# Trial-by-trial changes to a minibinder against a Fur family regulator

The target was a Fur family transcriptional regulator from Bacillota.

Target sequence: MKQEEFVQRLRDKGYKITPQRRAIIDILLAYDTPPSAKEVLDSIRGRFPDISLDTVYRNLNLLADLGVVNLINLRGKETSRFEIGECHHHHLVCLQCGRSLCVDFCVMEERELAAAREQEFEVVGHAFEIYGYCKNCRKAG

Starting binder sequence: MRAEFRAFVRALENAESEDEARDIYNAYLDAAEDTDDDDDMSDRDWDEFDEEMQDELRRAKRRLRRQ

The two are predicted to dock like this:
């Protein structure tokens, strides 16, 4: 059910629903925390052993461009992460262990969205990160 | 679609390494996902097409491993 909702968004935009695209969506839905492209590659190679990292990246970026996936560029990390979902999330990033935690508020208000519309800008997402130390790492130090 | 699939099979038959065969497979997959033709394939049709692509790649890999 939840997979089909995201698949339908691709279909509505005229994109083909290949087994590889469906598998990528399933993998993203199965992760508790947003995976990197390499983690998606490692997971998908069980079914598609010969798929390339470039193909995985291309499809993840396509999903991000369509707003199906949120691209997460976390400070202190070299690798982008990909979060599937219909609501934008903001992240608390631990500078010690690198763990990222989703929060459920949004800093982008209607005023900011209206400003984008005045510029004829099509908003497809945003990112907001807060850096610090998680519960475990602040205790250590 | 059919002409492109036949070209894909011919390219795999001419591949000189497994790495080249994989490159051919991924290039064909990327092209199939992006084509703008009016083949209105269902999800099941895509599953069957994918199986054919993987079968041909496995055939090429078996040939290359015997050399």

However plausible they look, the structures and binding effects below were computed, not measured.

## Trial 1: Glu48Gln

Glu48Gln left predicted binding about the same, so the starting design remained the reference, the running best on which each trial was built. Neither side chain at this spot in binder helix 3 kept a steady contact with the target.

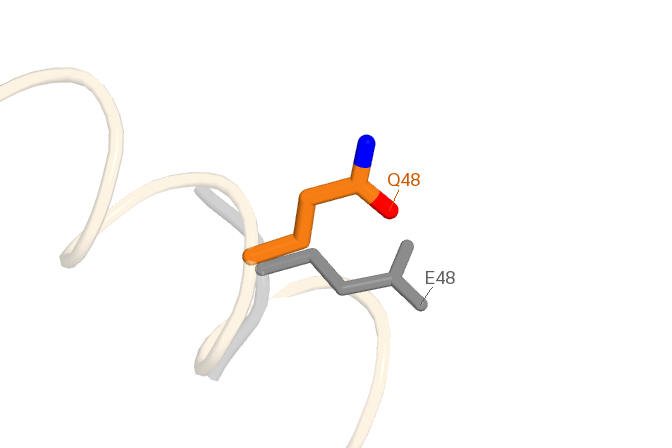
Glu48Gln, with the old side chain gray and the new one orange; target residues, otherwise blue, are too distant to appear. These views use one predicted model apiece and draw its polar contacts as dashes; the text counts only contacts that most of the models share.

## Trial 2: Asp43Gln + Leu57Phe

Predicted binding was far weaker with Asp43Gln + Leu57Phe. In binder helix 3, Asp43 had formed salt bridges with target Arg11 and Arg22, while Leu57 had rested against target Asp50. The variant could not be placed reliably. Losing the charge was a plausible cause, but neither change was tested alone.

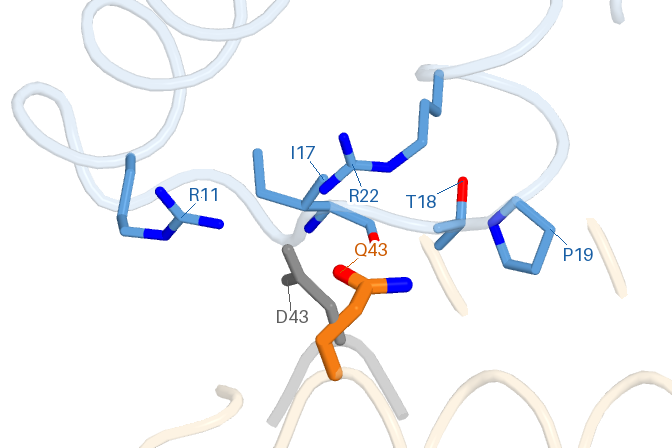
Asp43Gln overlaid on the reference pose, near target Arg11, Ile17 and Arg22.

## Trial 3: Tyr25Ser + Glu33Asp

Tyr25Ser + Glu33Asp made predicted binding much weaker and left the binding mode uncertain. In binder helix 2, Tyr25 had leaned on target Asp50. Binder Glu33 had hydrogen-bonded to target Thr18 and Asn59 and paired with target Arg58. Either shorter replacement might have failed to reach its partners.

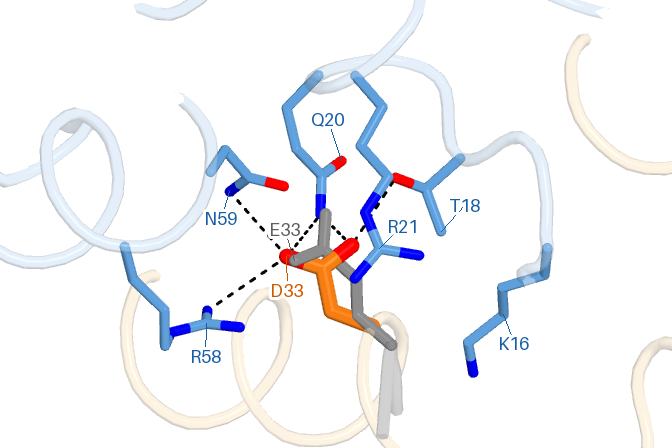
Glu33Asp among target Thr18, Arg21, Arg58 and Asn59.

## Trial 4: Leu29Gln

With Leu29Gln, predicted binding was weaker. Both side chains lay against target Gln20 from binder helix 2, so the contact survived. A polar amide probably cost more to bury there than leucine, and it gained no hydrogen bond to the target in return.

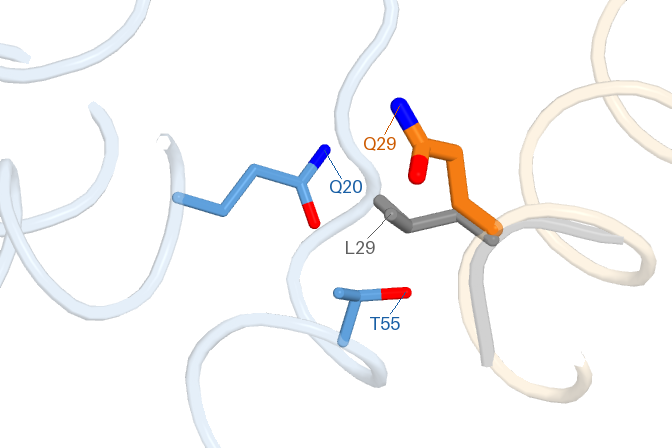
Leu29Gln beside target Gln20 and Thr55.

## Trial 5: Trp46Leu

Trp46Leu gave stronger predicted binding and became the reference. The tryptophan in binder helix 3 had touched target Lys16 and Thr18, whereas leucine touched only Lys16. Binder Glu33 also lost its hydrogen bond to target Thr18. The smaller residue may have fitted more easily, but the contacts did not explain the gain.

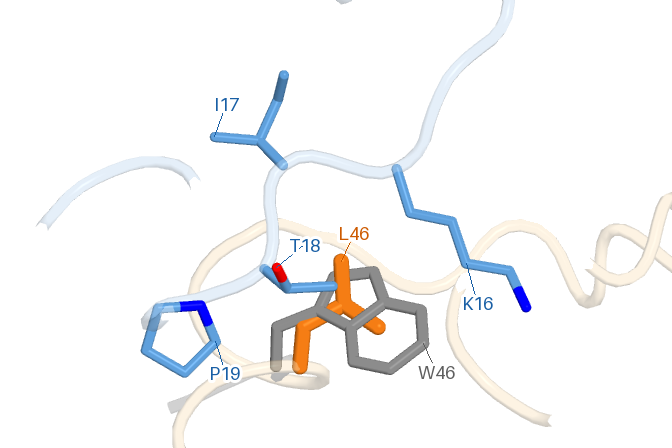
Trp46Leu alongside target Lys16, Ile17, Thr18 and Pro19.

## Trial 6: Met1Tyr

Predicted binding became weaker after Met1Tyr. In the reference, the binder's terminal methionine lay against target Lys16, but tyrosine found no lasting partner. A flexible chain perhaps followed the lysine's hydrocarbon stem better than a rigid ring could.

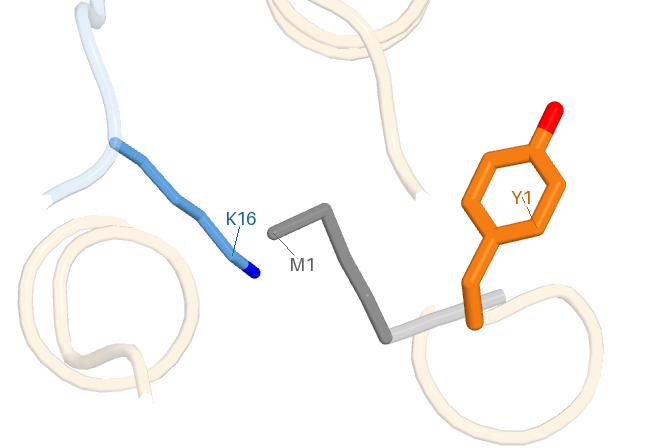
Met1Tyr near target Lys16.

## Trial 7: Lys61Thr

Lys61Thr weakened predicted binding. The lysine in binder helix 3 had made a salt bridge with target Asp50, and the short, neutral threonine offered no steady contact in its place. This isolated change suggested that the charge pair mattered.

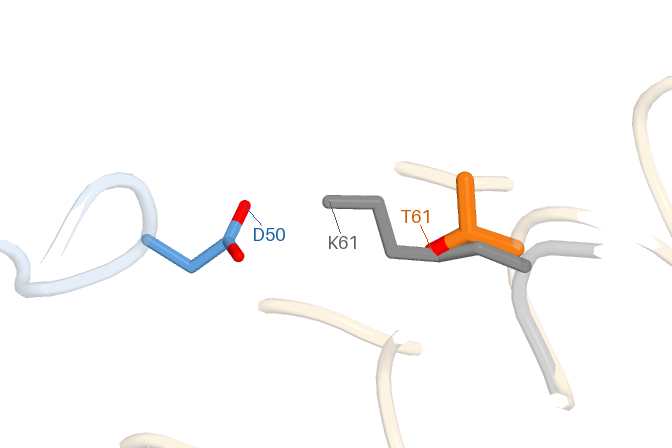
Lys61Thr and target Asp50.

## Trial 8: Tyr25Arg

Tyr25Arg led to far weaker predicted binding, with no trustworthy placement of the binder. Arginine might seem a natural partner for target Asp50, which the tyrosine had touched. However, binder Arg22 and Lys61 already paired with that acid, so the ring's shape may have been worth more than extra charge.

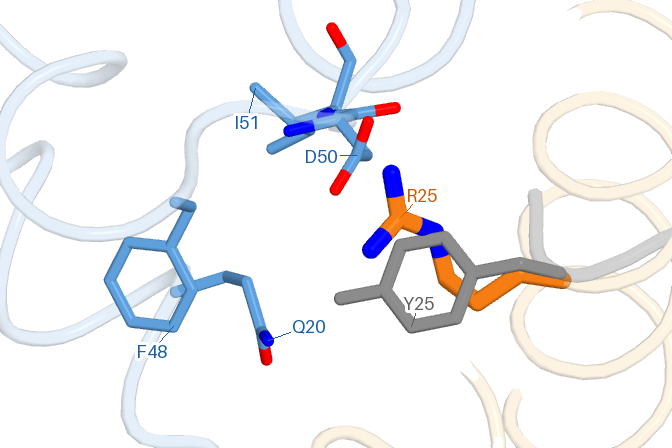
Tyr25Arg overlaid on the reference pose, near target Phe48, Asp50 and Ile51.

## Trial 9: Asp50Ser + Gln54Met

Predicted binding was stronger with Asp50Ser + Gln54Met, and both helix 3 changes joined the reference. Binder Ser50 stayed against target Pro19 but gave up the aspartate's hydrogen bond to target Gln20. Binder Met54 settled against target Phe48, which glutamine had only grazed.

Elsewhere, binder Leu29 reached target Ile51, and binder Glu33 gained hydrogen bonds to target Thr18 and Gln20. Methionine suits an aromatic neighbor, and serine may have freed Gln20 for a new partner, so either could have contributed.

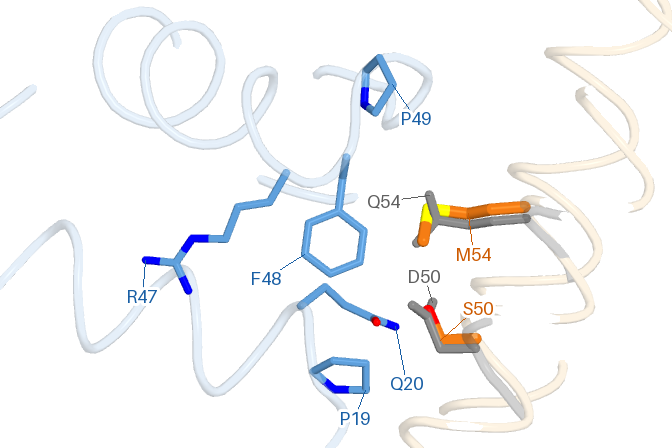
Asp50Ser + Gln54Met with target Pro19, Gln20 and Phe48.

## Trial 10: Arg22Pro + Leu57Met

Arg22Pro + Leu57Met came out weaker in predicted binding. Binder Met57 preserved the contact with target Asp50, but proline lost the arginine's salt bridge to it. Binder Glu33 also lost its links to target Gln20 and its salt bridge with target Arg21. Proline may have distorted helix 2, though its effect was not isolated.

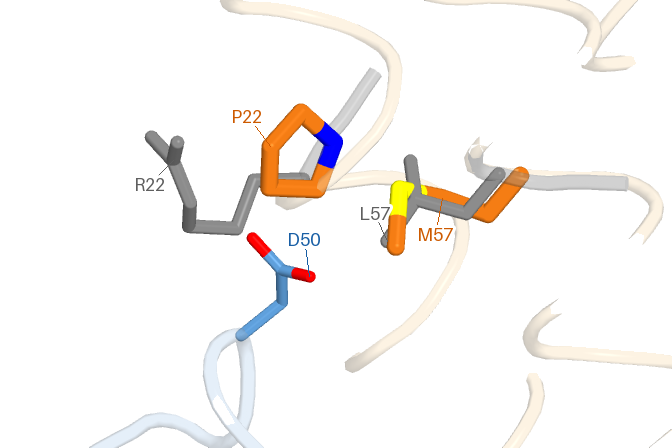
Arg22Pro + Leu57Met around target Asp50.

## Trial 11: Glu33Arg + Lys61Gln

Far weaker predicted binding followed Glu33Arg + Lys61Gln, and no dependable complex emerged. Binder Glu33 had paired with target Arg21, and binder Lys61 with target Asp50. Besides removing those charge pairs, the changes probably pushed a bulky cation toward a positive patch.

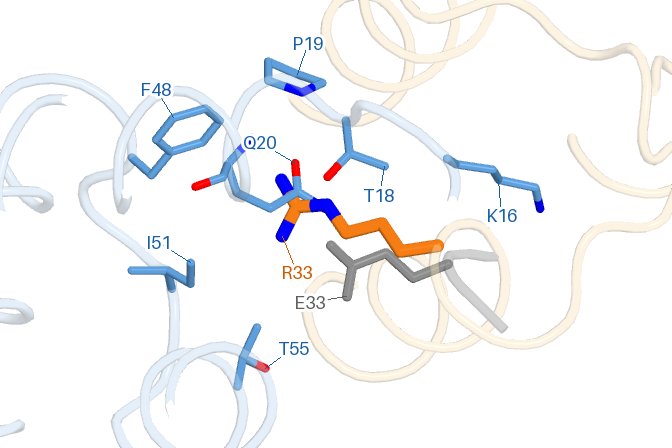
Glu33Arg overlaid on the reference pose, near target Lys16, Thr18 and Gln20.

## Trial 12: Glu33Asp + Asp43Val

For Glu33Asp + Asp43Val, predicted binding was much weaker. Binder Asp33 merely brushed target Lys16 and Thr18, abandoning the glutamate's polar network. Binder Val43 touched target Arg22 but could not replace the salt bridges. Binder Asp30 also let go of target Thr55 and Arg58, suggesting a wider shift.

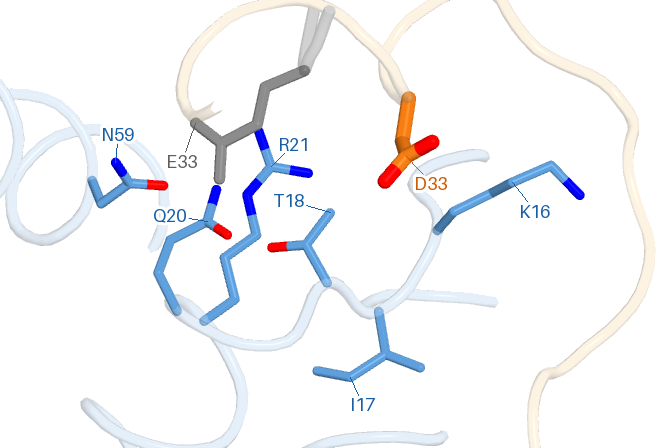
Glu33Asp near target Lys16, Thr18, Gln20 and Arg21.

## Trial 13: Arg22Tyr

Arg22Tyr made predicted binding far weaker. The new ring in binder helix 2 lay against target Asp50 and Ser52, but the salt bridge to Asp50 was gone. As with proline, the result fitted a need for positive charge here.

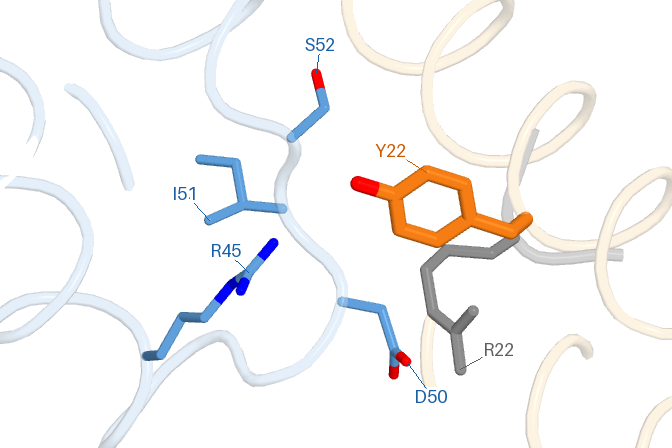
Arg22Tyr beside target Asp50, Ile51 and Ser52.

## Trial 14: Leu29Val + Leu57Phe

Predicted binding was weaker for Leu29Val + Leu57Phe. Binder Leu29 had nestled against target Gln20 and Ile51, while valine only skimmed target Gln20 and Thr55. Binder Phe57 still met target Asp50, but binder Arg22 no longer sat snugly against that residue. Lost reach or added crowding could have been responsible.

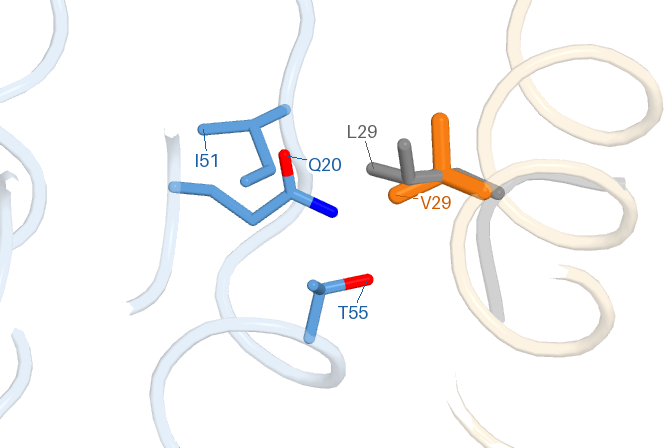
Leu29Val with target Gln20, Ile51 and Thr55.

## Trial 15: Glu4Ile + Glu33Asp

Glu4Ile + Glu33Asp left predicted binding essentially unchanged, and the reference stood. Position 4 in binder helix 1 had no steady target contact either way. Binder Asp33 lost the glutamate's hydrogen bonds but kept the salt bridge to target Arg21, and its backbone bonded to target Lys16.

Aspartate could therefore be tolerated here. That cast suspicion on Tyr25Ser and Asp43Val in the earlier pairs, without proving either responsible.

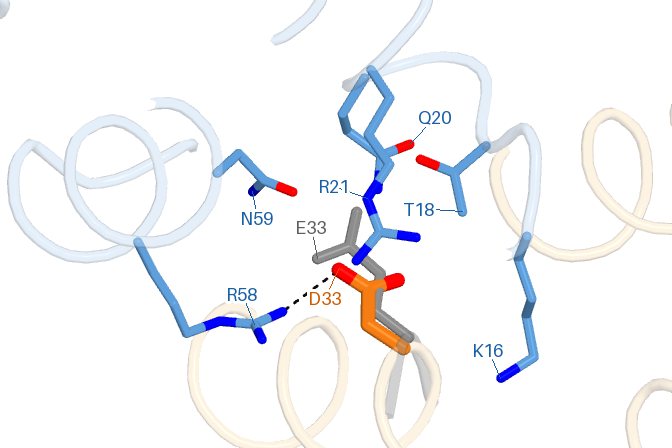
Glu33Asp with target Lys16, Arg21 and Asn59.

## Trial 16: Asp38Glu + Met54Arg

With Asp38Glu + Met54Arg, predicted binding was far weaker and the binder's position was unresolved. Asp38, in a binder loop, had formed a salt bridge with target Lys16, and binder Met54 had rested on target Phe48. Charging that nonpolar contact seemed the harsher change, although the longer acid could also have hurt.

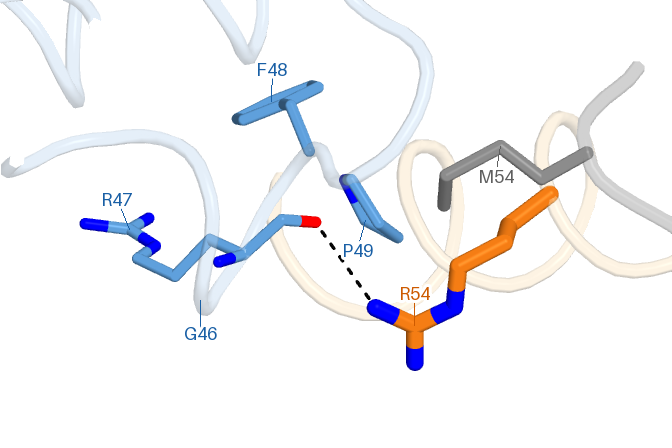
Met54Arg near target Arg47, Phe48 and Pro49.

## Trial 17: Asn26Arg

Asn26Arg produced much weaker predicted binding, without a credible docked arrangement. From binder helix 2, asparagine had hydrogen-bonded to the backbone of target Asp50 and Ser52. Such bonds demand precise spacing, which the much longer arginine probably could not match.

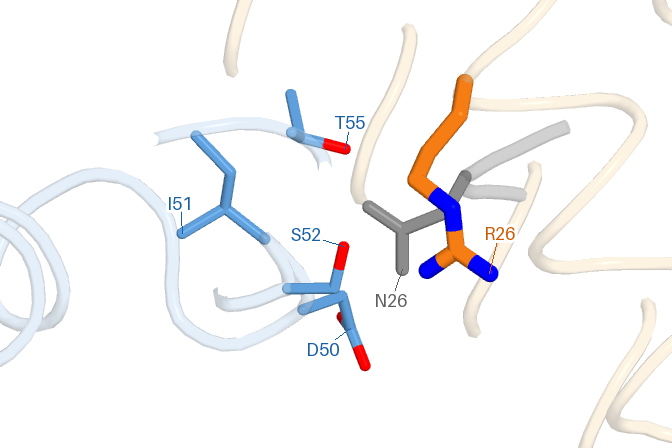
Asn26Arg beside target Asp50, Ile51, Ser52 and Thr55.

## Trial 18: Thr35Ser

Predicted binding grew stronger with Thr35Ser, which was carried into the reference. This binder loop residue kept its backbone hydrogen bond to target Lys16, while binder Asp30 gained close contact with target Thr55. Dropping the methyl group may have let the loop relax, although the local contact offered no explanation.

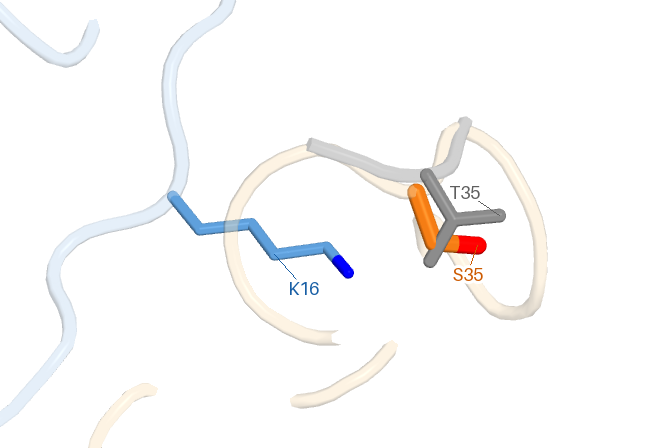
Thr35Ser next to target Lys16.

## Trial 19: Asp30Gln + Arg58Gln

Asp30Gln + Arg58Gln made little difference to predicted binding and was not kept. Binder Gln30 traded a salt bridge with target Arg58 for a hydrogen bond to target Asp54. Binder position 58, previously unengaged, hydrogen-bonded to target Asp50. Meanwhile, binder Leu29 and Glu33 parted from target Ile51 and Thr18, respectively, so gains and losses may have cancelled.

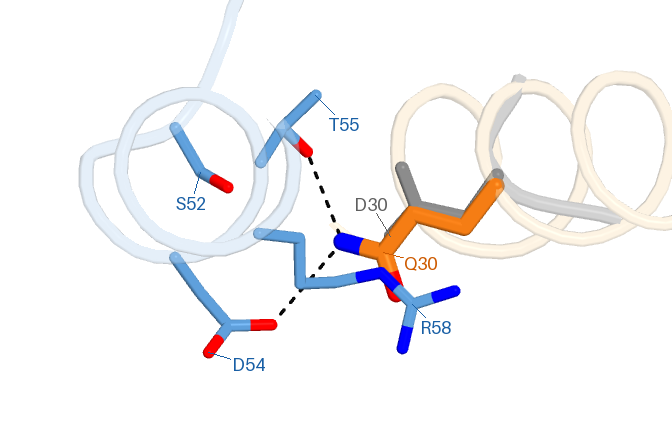
Asp30Gln among target Ser52, Asp54, Thr55 and Arg58.

## The resulting design

The best design carried Thr35Ser + Trp46Leu + Asp50Ser + Gln54Met, and its predicted binding was far stronger than that of the start.

Final binder sequence: MRAEFRAFVRALENAESEDEARDIYNAYLDAAEDSDDDDDMSDRDLDEFSEEMMDELRRAKRRLRRQ

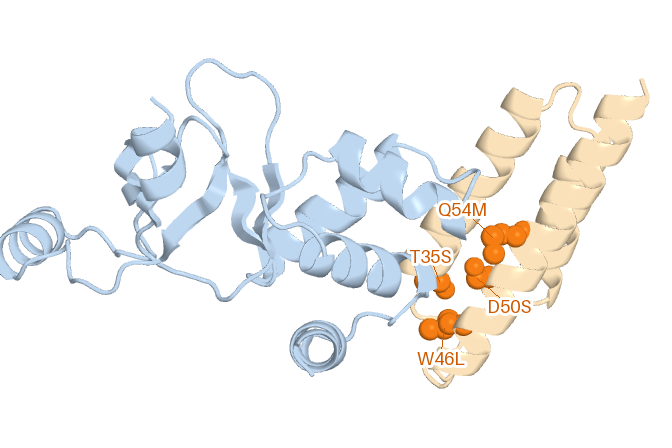
The final complex, with the target pale blue, the binder pale orange and the changed side chains as orange spheres.

## What this target wants from a binder

The predictions favored matching charges at separate patches. Around target Asp50, that meant positive binder residues at 22 and 61. Toward the target's arginines, it meant binder acids at 33 and 43, though these were only changed in pairs. Binder Asp30 and Asp34 faced target Arg58, but the charge at 30 appeared negotiable and 34 went untested.

Between those anchors, the favored binder kept an aromatic ring at 25, a short amide at 26 for the target's backbone, and leucine at 29. Smaller side chains did better at 35 and 46, as did serine at 50 together with methionine at 54 against target Phe48.

The predictions argued against arginine at binder positions 25 and 26, a polar residue at 29, tyrosine at 1, and removing the charge at 22 or 61. With less certainty, they also disfavored arginine at 33 or 54 and a neutral residue at 43.